# Designing a minibinder against the FAD-binding domain of nitrate reductase

An arginine projects from a strand in the FAD-binding FR-type domain of Pichia angusta nitrate reductase [NADPH], offering a partner both a positive charge and a long flank to rest against. A 92-residue minibinder covering this site was varied by a script, with each variant built on the best design so far, the incumbent. All structures and effects on binding described here came from computational prediction, and none was measured in a laboratory.

Target sequence: RKWHKITLAEKEVISSDSRIFKFDLEHSEQLSGLPTGKHLFLRLKDSSGKYVMRAYTPKSSNSLRGRLEILIKVYFPNREYPNGGIMTNLIENLQVGNQIEVKGPVGEFEYV

Starting binder: GEAEKEALEAEIKAIEAEIKAAVKKKAPEADIVKLLDKMLAVGKKLHGRDLQQFESVKKDFLMFLESDDDDDDRLYLVSQLAQAALEGGPPD

Structure prediction before any mutation:
């Protein structure tokens, strides 16, 4: 499994802290096989050039060919957490046209 | 004080190195989980609270261990776990 580039195409503001981030895939075939309950890893670099990686479940498994939509709650800096959420603030600061990387799918829901 | 804070931060970095070595040696997952629990305990001492971001990254890391053999990606997640323990951040 390899990392693929995706480009932020649109950021839809849902509330003060929630956004749907809509990414265009480098190749439309990257959406095929996004099963329900699977996770994708996103990664991008922080200001020091280190990768930050987290798992996300797409908003819909295959509703738009060539596009990946992810609902994300941003954890902004505040008095209790001066730096906020590391990953979600990096994502919030993306500009339309910026590229990040995706890998997956991985994982499944399991009953124990 | 400041000396205790620095000692706890150094301990987190030392445990980070141990986890990275364990990942590279393909140690049993149970051994890696014990080291993660040790790192969590030190981070809780450092911040005096639960480490919600650490727990979230730990879940992602264990999911990744189950389904992927790429050691470079695993090592990035170990570094991210150590950062979460040092920062004591919110759910993310």
């Amino acid at each position: 499994r390899k990392w693929h580039k995706i480009t932020l195409a649109e950021k839809e503001v849902i509330s003060s802290d929630s956004r749907i981030f809509k990414f265009d895939l480098e190749h439309s075939e990257q959406l095929s096989g996004l099963p329900t309950g699977k996770h994708l890893f996103l990664r991008l670099k922080d200001s020091s050039g280190k990768y930050v990686m987290r798992a996300y479940t797409p908003k819909s498994s295959n509703s738009l060919r060539g596009r990946l939509e992810i609902l994300i709650k941003v954890y902004f800096p505040n008095r209790e957490y001066p730096n906020g959420g590391i990953m979600t603030n990096l994502i919030e600061n993306l500009q339309v046209g910026n590229q990040i990387e995706v890998k997956g799918p991985v994982g499944e829901f399991e009953y124990v | 004080g400041e000396a205790e804070k620095e000692a706890l931060e150094a301990e987190i970095k030392a445990i980070e190195a141990e986890i990275k070595a364990a990942v590279k040696k393909k140690a049993p997952e149970a051994d890696i989980v014990k080291l993660l629990d040790k790192m969590l305990a030190v981070g809780k001492k450092l911040h005096g609270r639960d480490l919600q971001q650490f727990e979230s990254v730990k879940k992602d890391f264990l999911m990744f261990l189950e389904s992927d053999d790429d050691d470079d990606d695993r090592l990035y997640l170990v570094s991210q776990l150590a950062q979460a323990a040092l920062e004591g951040g919110p759910p993310d």

In the starting model, binder helices 3 and 4 lay across the target's strands. The arginine, target R54, met binder S56, V57, D60 and the C-terminal D92.

1. The first change was M63→L in helix 3, where methionine had rested against target H39, V106 and G107. It increased the binder's predicted affinity and was carried forward. Leucine kept H39 and reached target F41, suggesting that a compact, branched side chain suited this aromatic patch better than a flexible one.

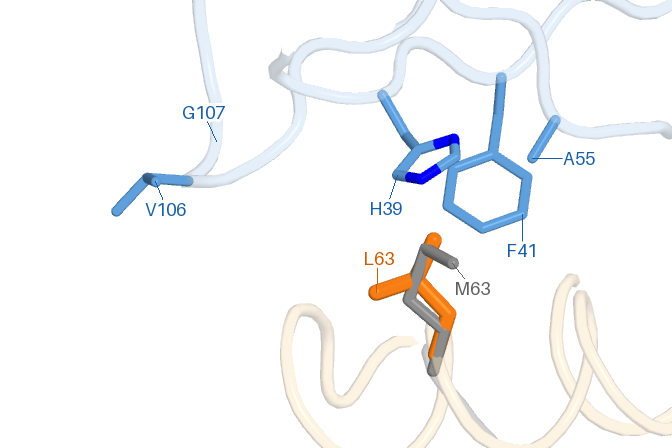
M63→L is shown near target H39, F41, V106 and G107, with the old side chain gray, the new one orange and target residues blue. Each close-up shows one of several predicted models, with close polar atoms joined by dashes; the text counts only contacts that most of the models share.

2. G89→I + P91→Y altered the binder's tail, where glycine had grazed target Y81 and proline had lain against target Y75. Predicted binding deteriorated sharply, and the incumbent stayed. No reliable placement of the binder emerged, so no contacts could explain the loss. The tail may have needed glycine's flexibility, proline's rigidity or both.

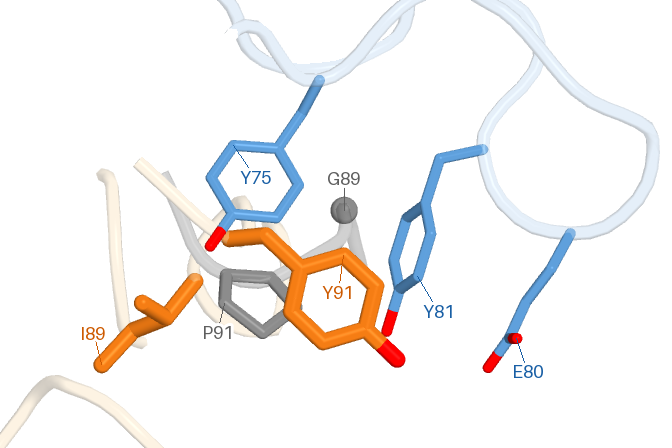
G89→I + P91→Y is shown with target Y75, E80 and Y81.

3. E87→D shortened a helix 4 side chain that had only brushed target I86. It left the modelled hold about as it was and was not kept. Aspartate made the same marginal contact, which probably explained the indifference.

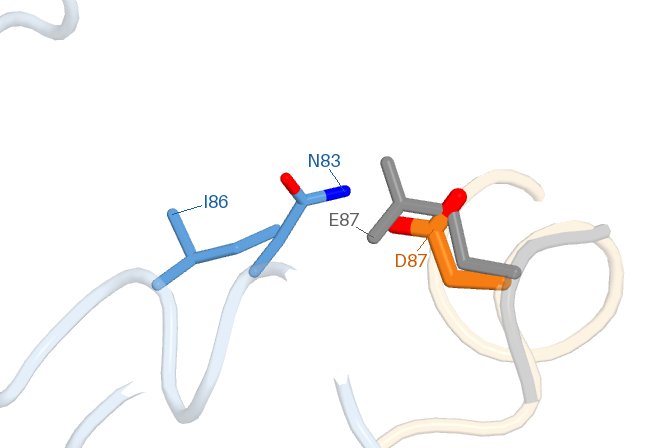
E87→D is shown beside target N83 and I86.

4. R49→K + L77→F replaced a loop arginine, which had paired with target E80 and leaned on Y81, and a helix 4 leucine that had touched target M53. The pair did not appreciably alter predicted affinity and was set aside. Lysine nearly lost both partners, while phenylalanine kept M53 and added target F41. A loss and a gain may have cancelled.

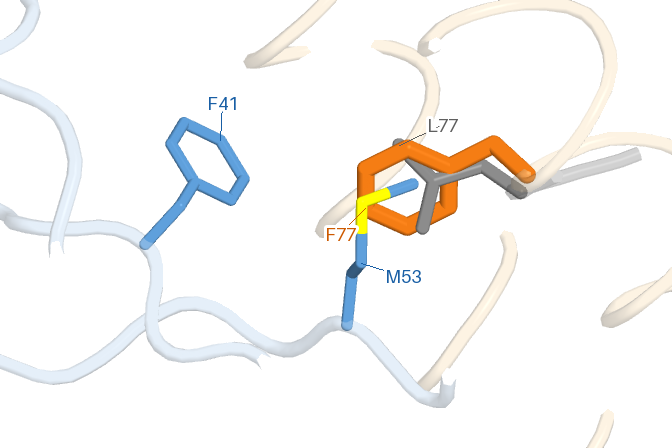
L77→F is shown with target F41 and M53.

5. S56→E + S67→K put charges on helix 3, where S56 had hydrogen-bonded to target R54 and S67 had skimmed target F41 and P105. Computed binding deteriorated, and the incumbent stood. Glutamate formed a salt bridge with R54, and lysine met target V106 while its backbone bonded to target R1. Binder V57 lost its contact with R54, a possible cost, but neither change could be blamed alone.

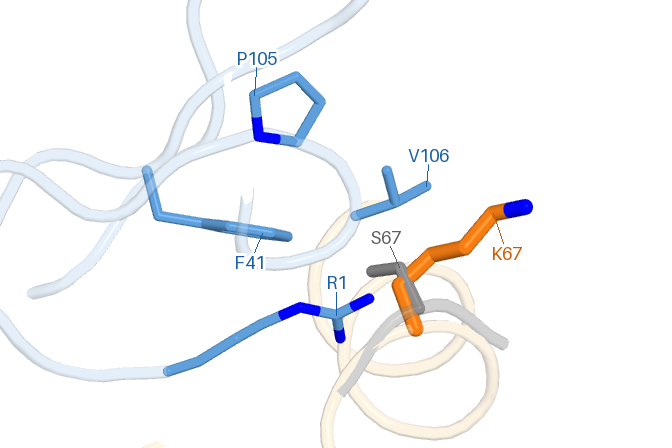
S67→K is shown among target R1, F41, P105 and V106.

6. S67→T added a methyl group to the serine at the fringe of target F41 and P105. The predicted hold remained much the same, so serine stayed. Threonine settled against target V106 and G107, but binder D60 and F64 lost packing on target R54 and K103, respectively, perhaps offsetting the gain.

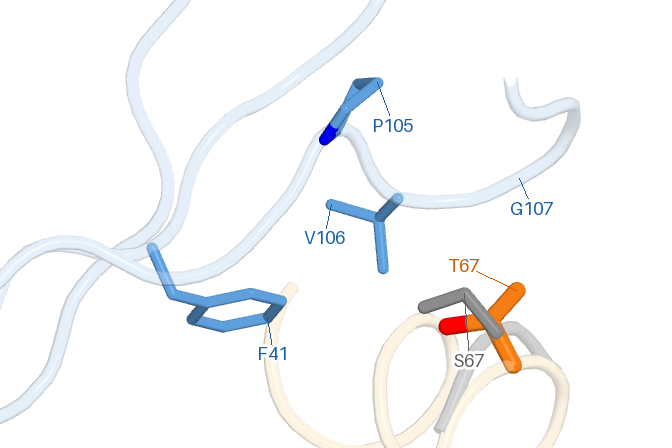
S67→T is shown with target F41, P105, V106 and G107.

7. D92→Q changed the last residue, whose side chain had hydrogen-bonded to the backbone of target I86, M87 and T88 and to the T88 hydroxyl. Expected affinity was essentially unaltered, and aspartate was retained. Glutamine bonded to the same three residues through its own backbone, turning its side chain toward target Y56 and Y75. This helical stretch of the target apparently accepted either set of partners.

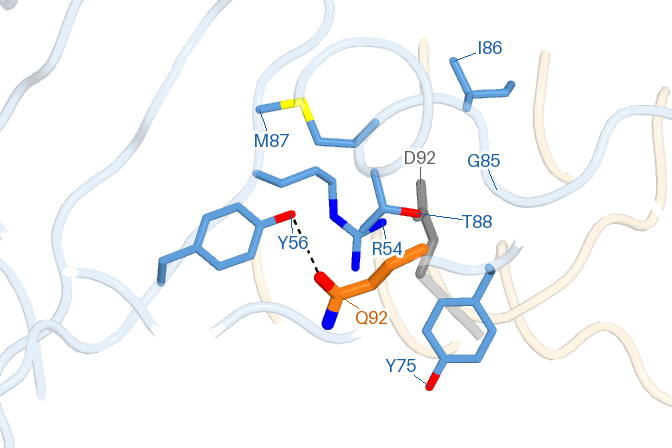
D92→Q is shown with target R54, Y56, Y75 and G85 through T88.

8. Q53→F + D92→T combined a change in helix 3, where glutamine had scarcely reached target I86, with another replacement of the aspartate bonded to target I86 through T88. Predicted binding fell far below the incumbent's, and both changes were dropped. The binder shifted, leaving phenylalanine only grazing target R54 and threonine only grazing target Y75. Losing the terminal hydrogen bonds was a plausible cause, although the phenylalanine may have contributed.

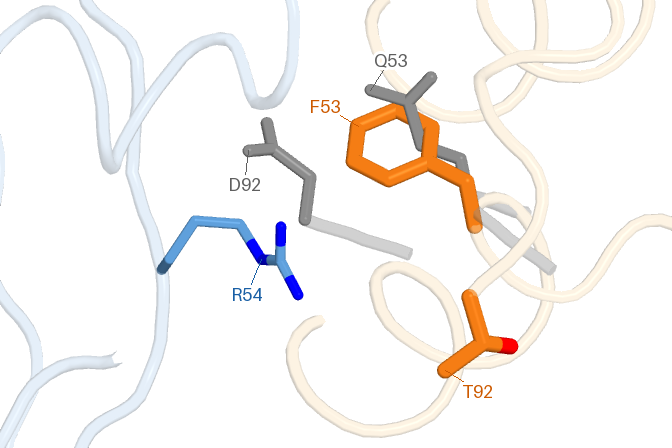
Q53→F + D92→T is shown near target R54, with the old binder laid onto the new pose.

9. S67→Y placed an aromatic ring where serine had lightly touched target F41 and P105. It left the modelled hold looser and was discarded. Tyrosine lay against target P105 and V106, with a backbone bond to R1, but binder F64, D73 and D92 each lost a contact. Since the lysine-bearing variant had also fared worse, bulk here seemed to disturb the fit elsewhere.

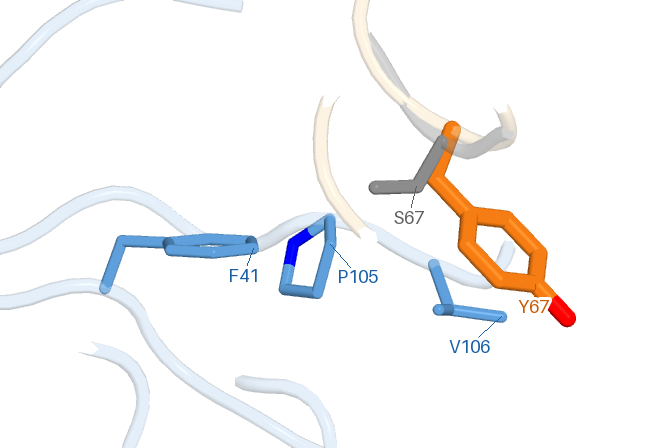
S67→Y is shown against target F41, P105 and V106.

10. Q80→N shortened a helix 4 amide that had rested on target V52 and M53 and bonded to the M53 backbone. The change increased predicted affinity, and the variant became the incumbent. Asparagine hydrogen-bonded to the backbones of both target Y51 and M53, as well as to R54. Binder Q53 also gained a bond to R54, while binder D60 lost its salt bridge there. The shorter amide probably matched the spacing of the strand's exposed backbone groups more closely.

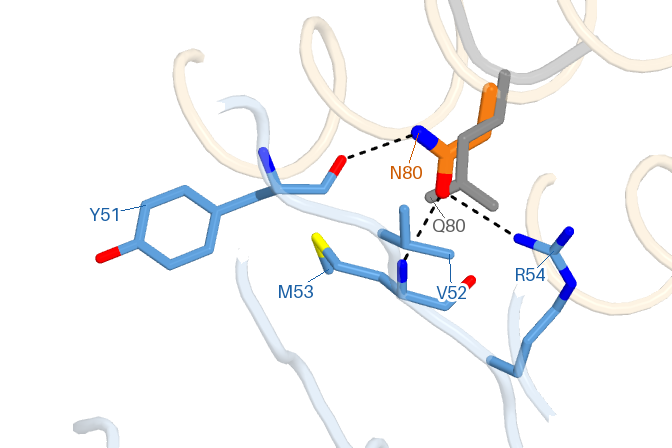
Q80→N is shown along target Y51, V52, M53 and R54.

11. Q53→E + D92→Q relocated a negative charge. Binder Q53 had bonded to target R54 and touched I86, while D92 had paired with R54 and bonded to target I86 through T88. Computed binding held roughly steady, and the incumbent remained. Glutamate formed a salt bridge with R54, and glutamine again held the target helix through its backbone, so the interactions appeared to have been traded about evenly.

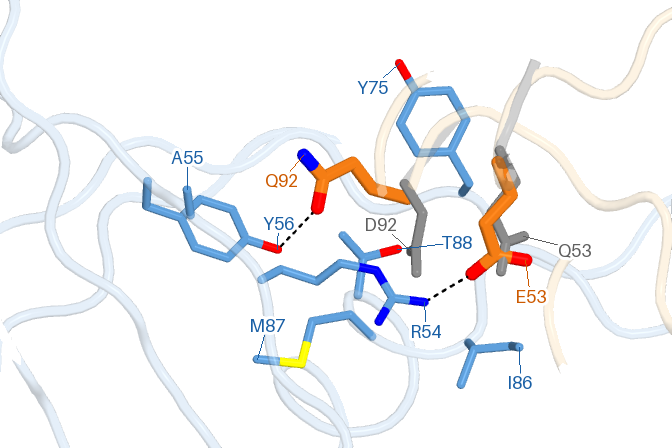
Q53→E + D92→Q is shown with target R54, Y56, Y75 and I86 through T88.

12. N80→E replaced the binder asparagine that had bonded to target Y51, M53 and R54. It left the predicted hold far looser, and asparagine stayed. Glutamate kept the M53 backbone bond and formed a salt bridge with R54, but it lost the Y51 bond, and binder Q53 let go of target R54 and I86. A carboxylate cannot donate a hydrogen bond as an amide can, and a longer, charged side chain probably sat poorly beside the strand's carbonyls.

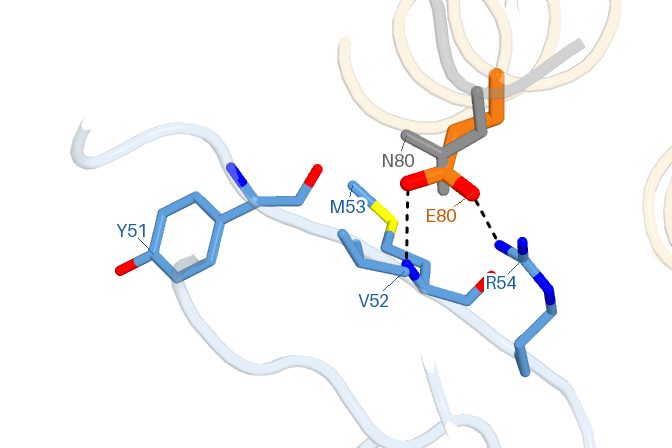
N80→E is shown along target Y51, V52, M53 and R54.

13. Q83→D + E87→D altered helix 4, where glutamine had touched target I86 and glutamate had bonded to target N83. Predicted binding improved slightly, and both changes were carried forward. Binder D83 formed a salt bridge with target K50, while D87 kept the N83 bond and took up contact with I86. The new charge pair may have helped, given that E87→D alone had been neutral, but that comparison involved an earlier incumbent.

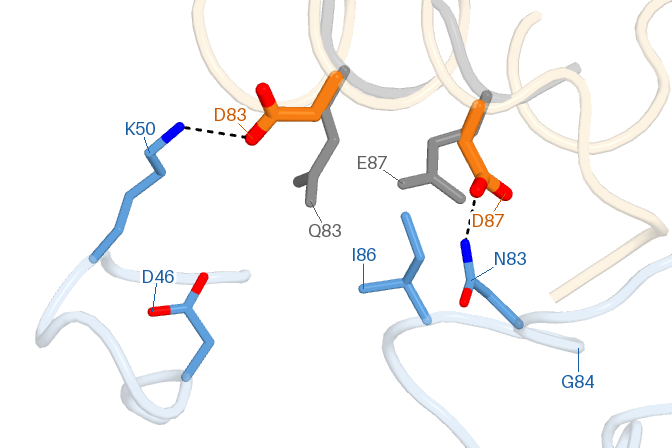
Q83→D + E87→D is shown with target K50, N83 and I86.

14. S67→T was tried on the new incumbent, whose serine touched target V106 and bonded through its backbone to target R1. It did not noticeably alter predicted affinity and was not adopted. Threonine preserved the R1 bond but not the V106 contact, suggesting that a small side chain here contributed little.

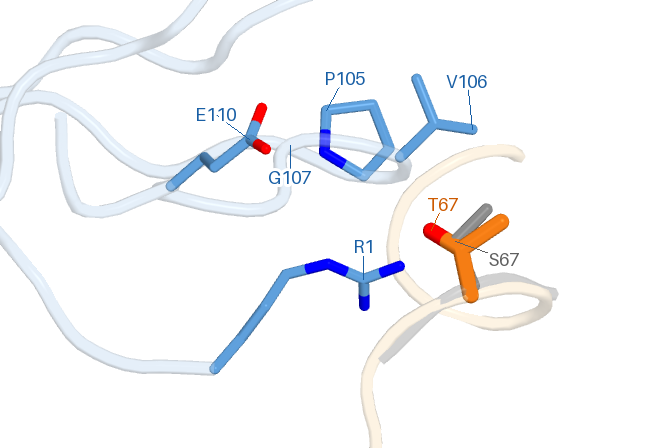
S67→T is shown with target R1, P105, V106 and G107.

The best design was variant 13, which carried M63→L + Q80→N + Q83→D + E87→D and was predicted to bind far better than the start, with a confidently modelled interface.

Final binder: GEAEKEALEAEIKAIEAEIKAAVKKKAPEADIVKLLDKMLAVGKKLHGRDLQQFESVKKDFLLFLESDDDDDDRLYLVSNLADAALDGGPPD

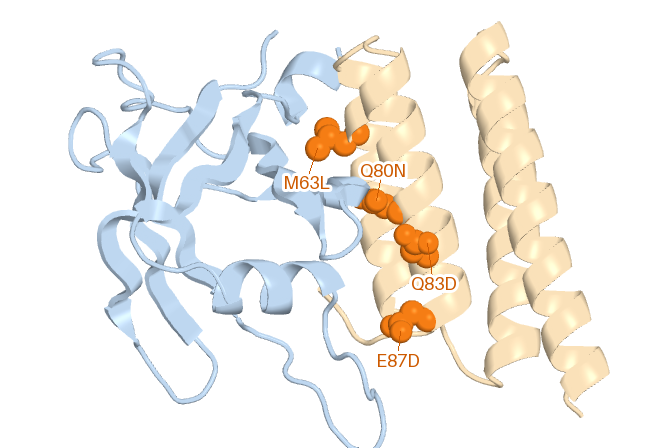
The final complex is shown with the target pale blue, the binder pale orange and the side chains that differ from the start as orange spheres.

The predictions favored a short, neutral amide at binder position 80 to bond along the target strand from Y51 to R54, and leucine at 63 against target H39 and F41. They also favored a terminal residue able to bond to target I86 through T88, as aspartate and glutamine both did. Aspartates at 83 and 87 together added a little. Around these positions, binder F64, Y76 and L77 covered target F41, Y51 and M53, while the acidic D68 and D73 met target K103, with D73 also reaching R43. The models disfavored glutamate at 80, bulky residues at 67, joint replacement of the tail's G89 and P91 with large side chains, and the pairing of phenylalanine at 53 with threonine at 92. A new salt bridge to target R54 was no guarantee of better predicted binding, and matching the target's backbone appeared to matter more.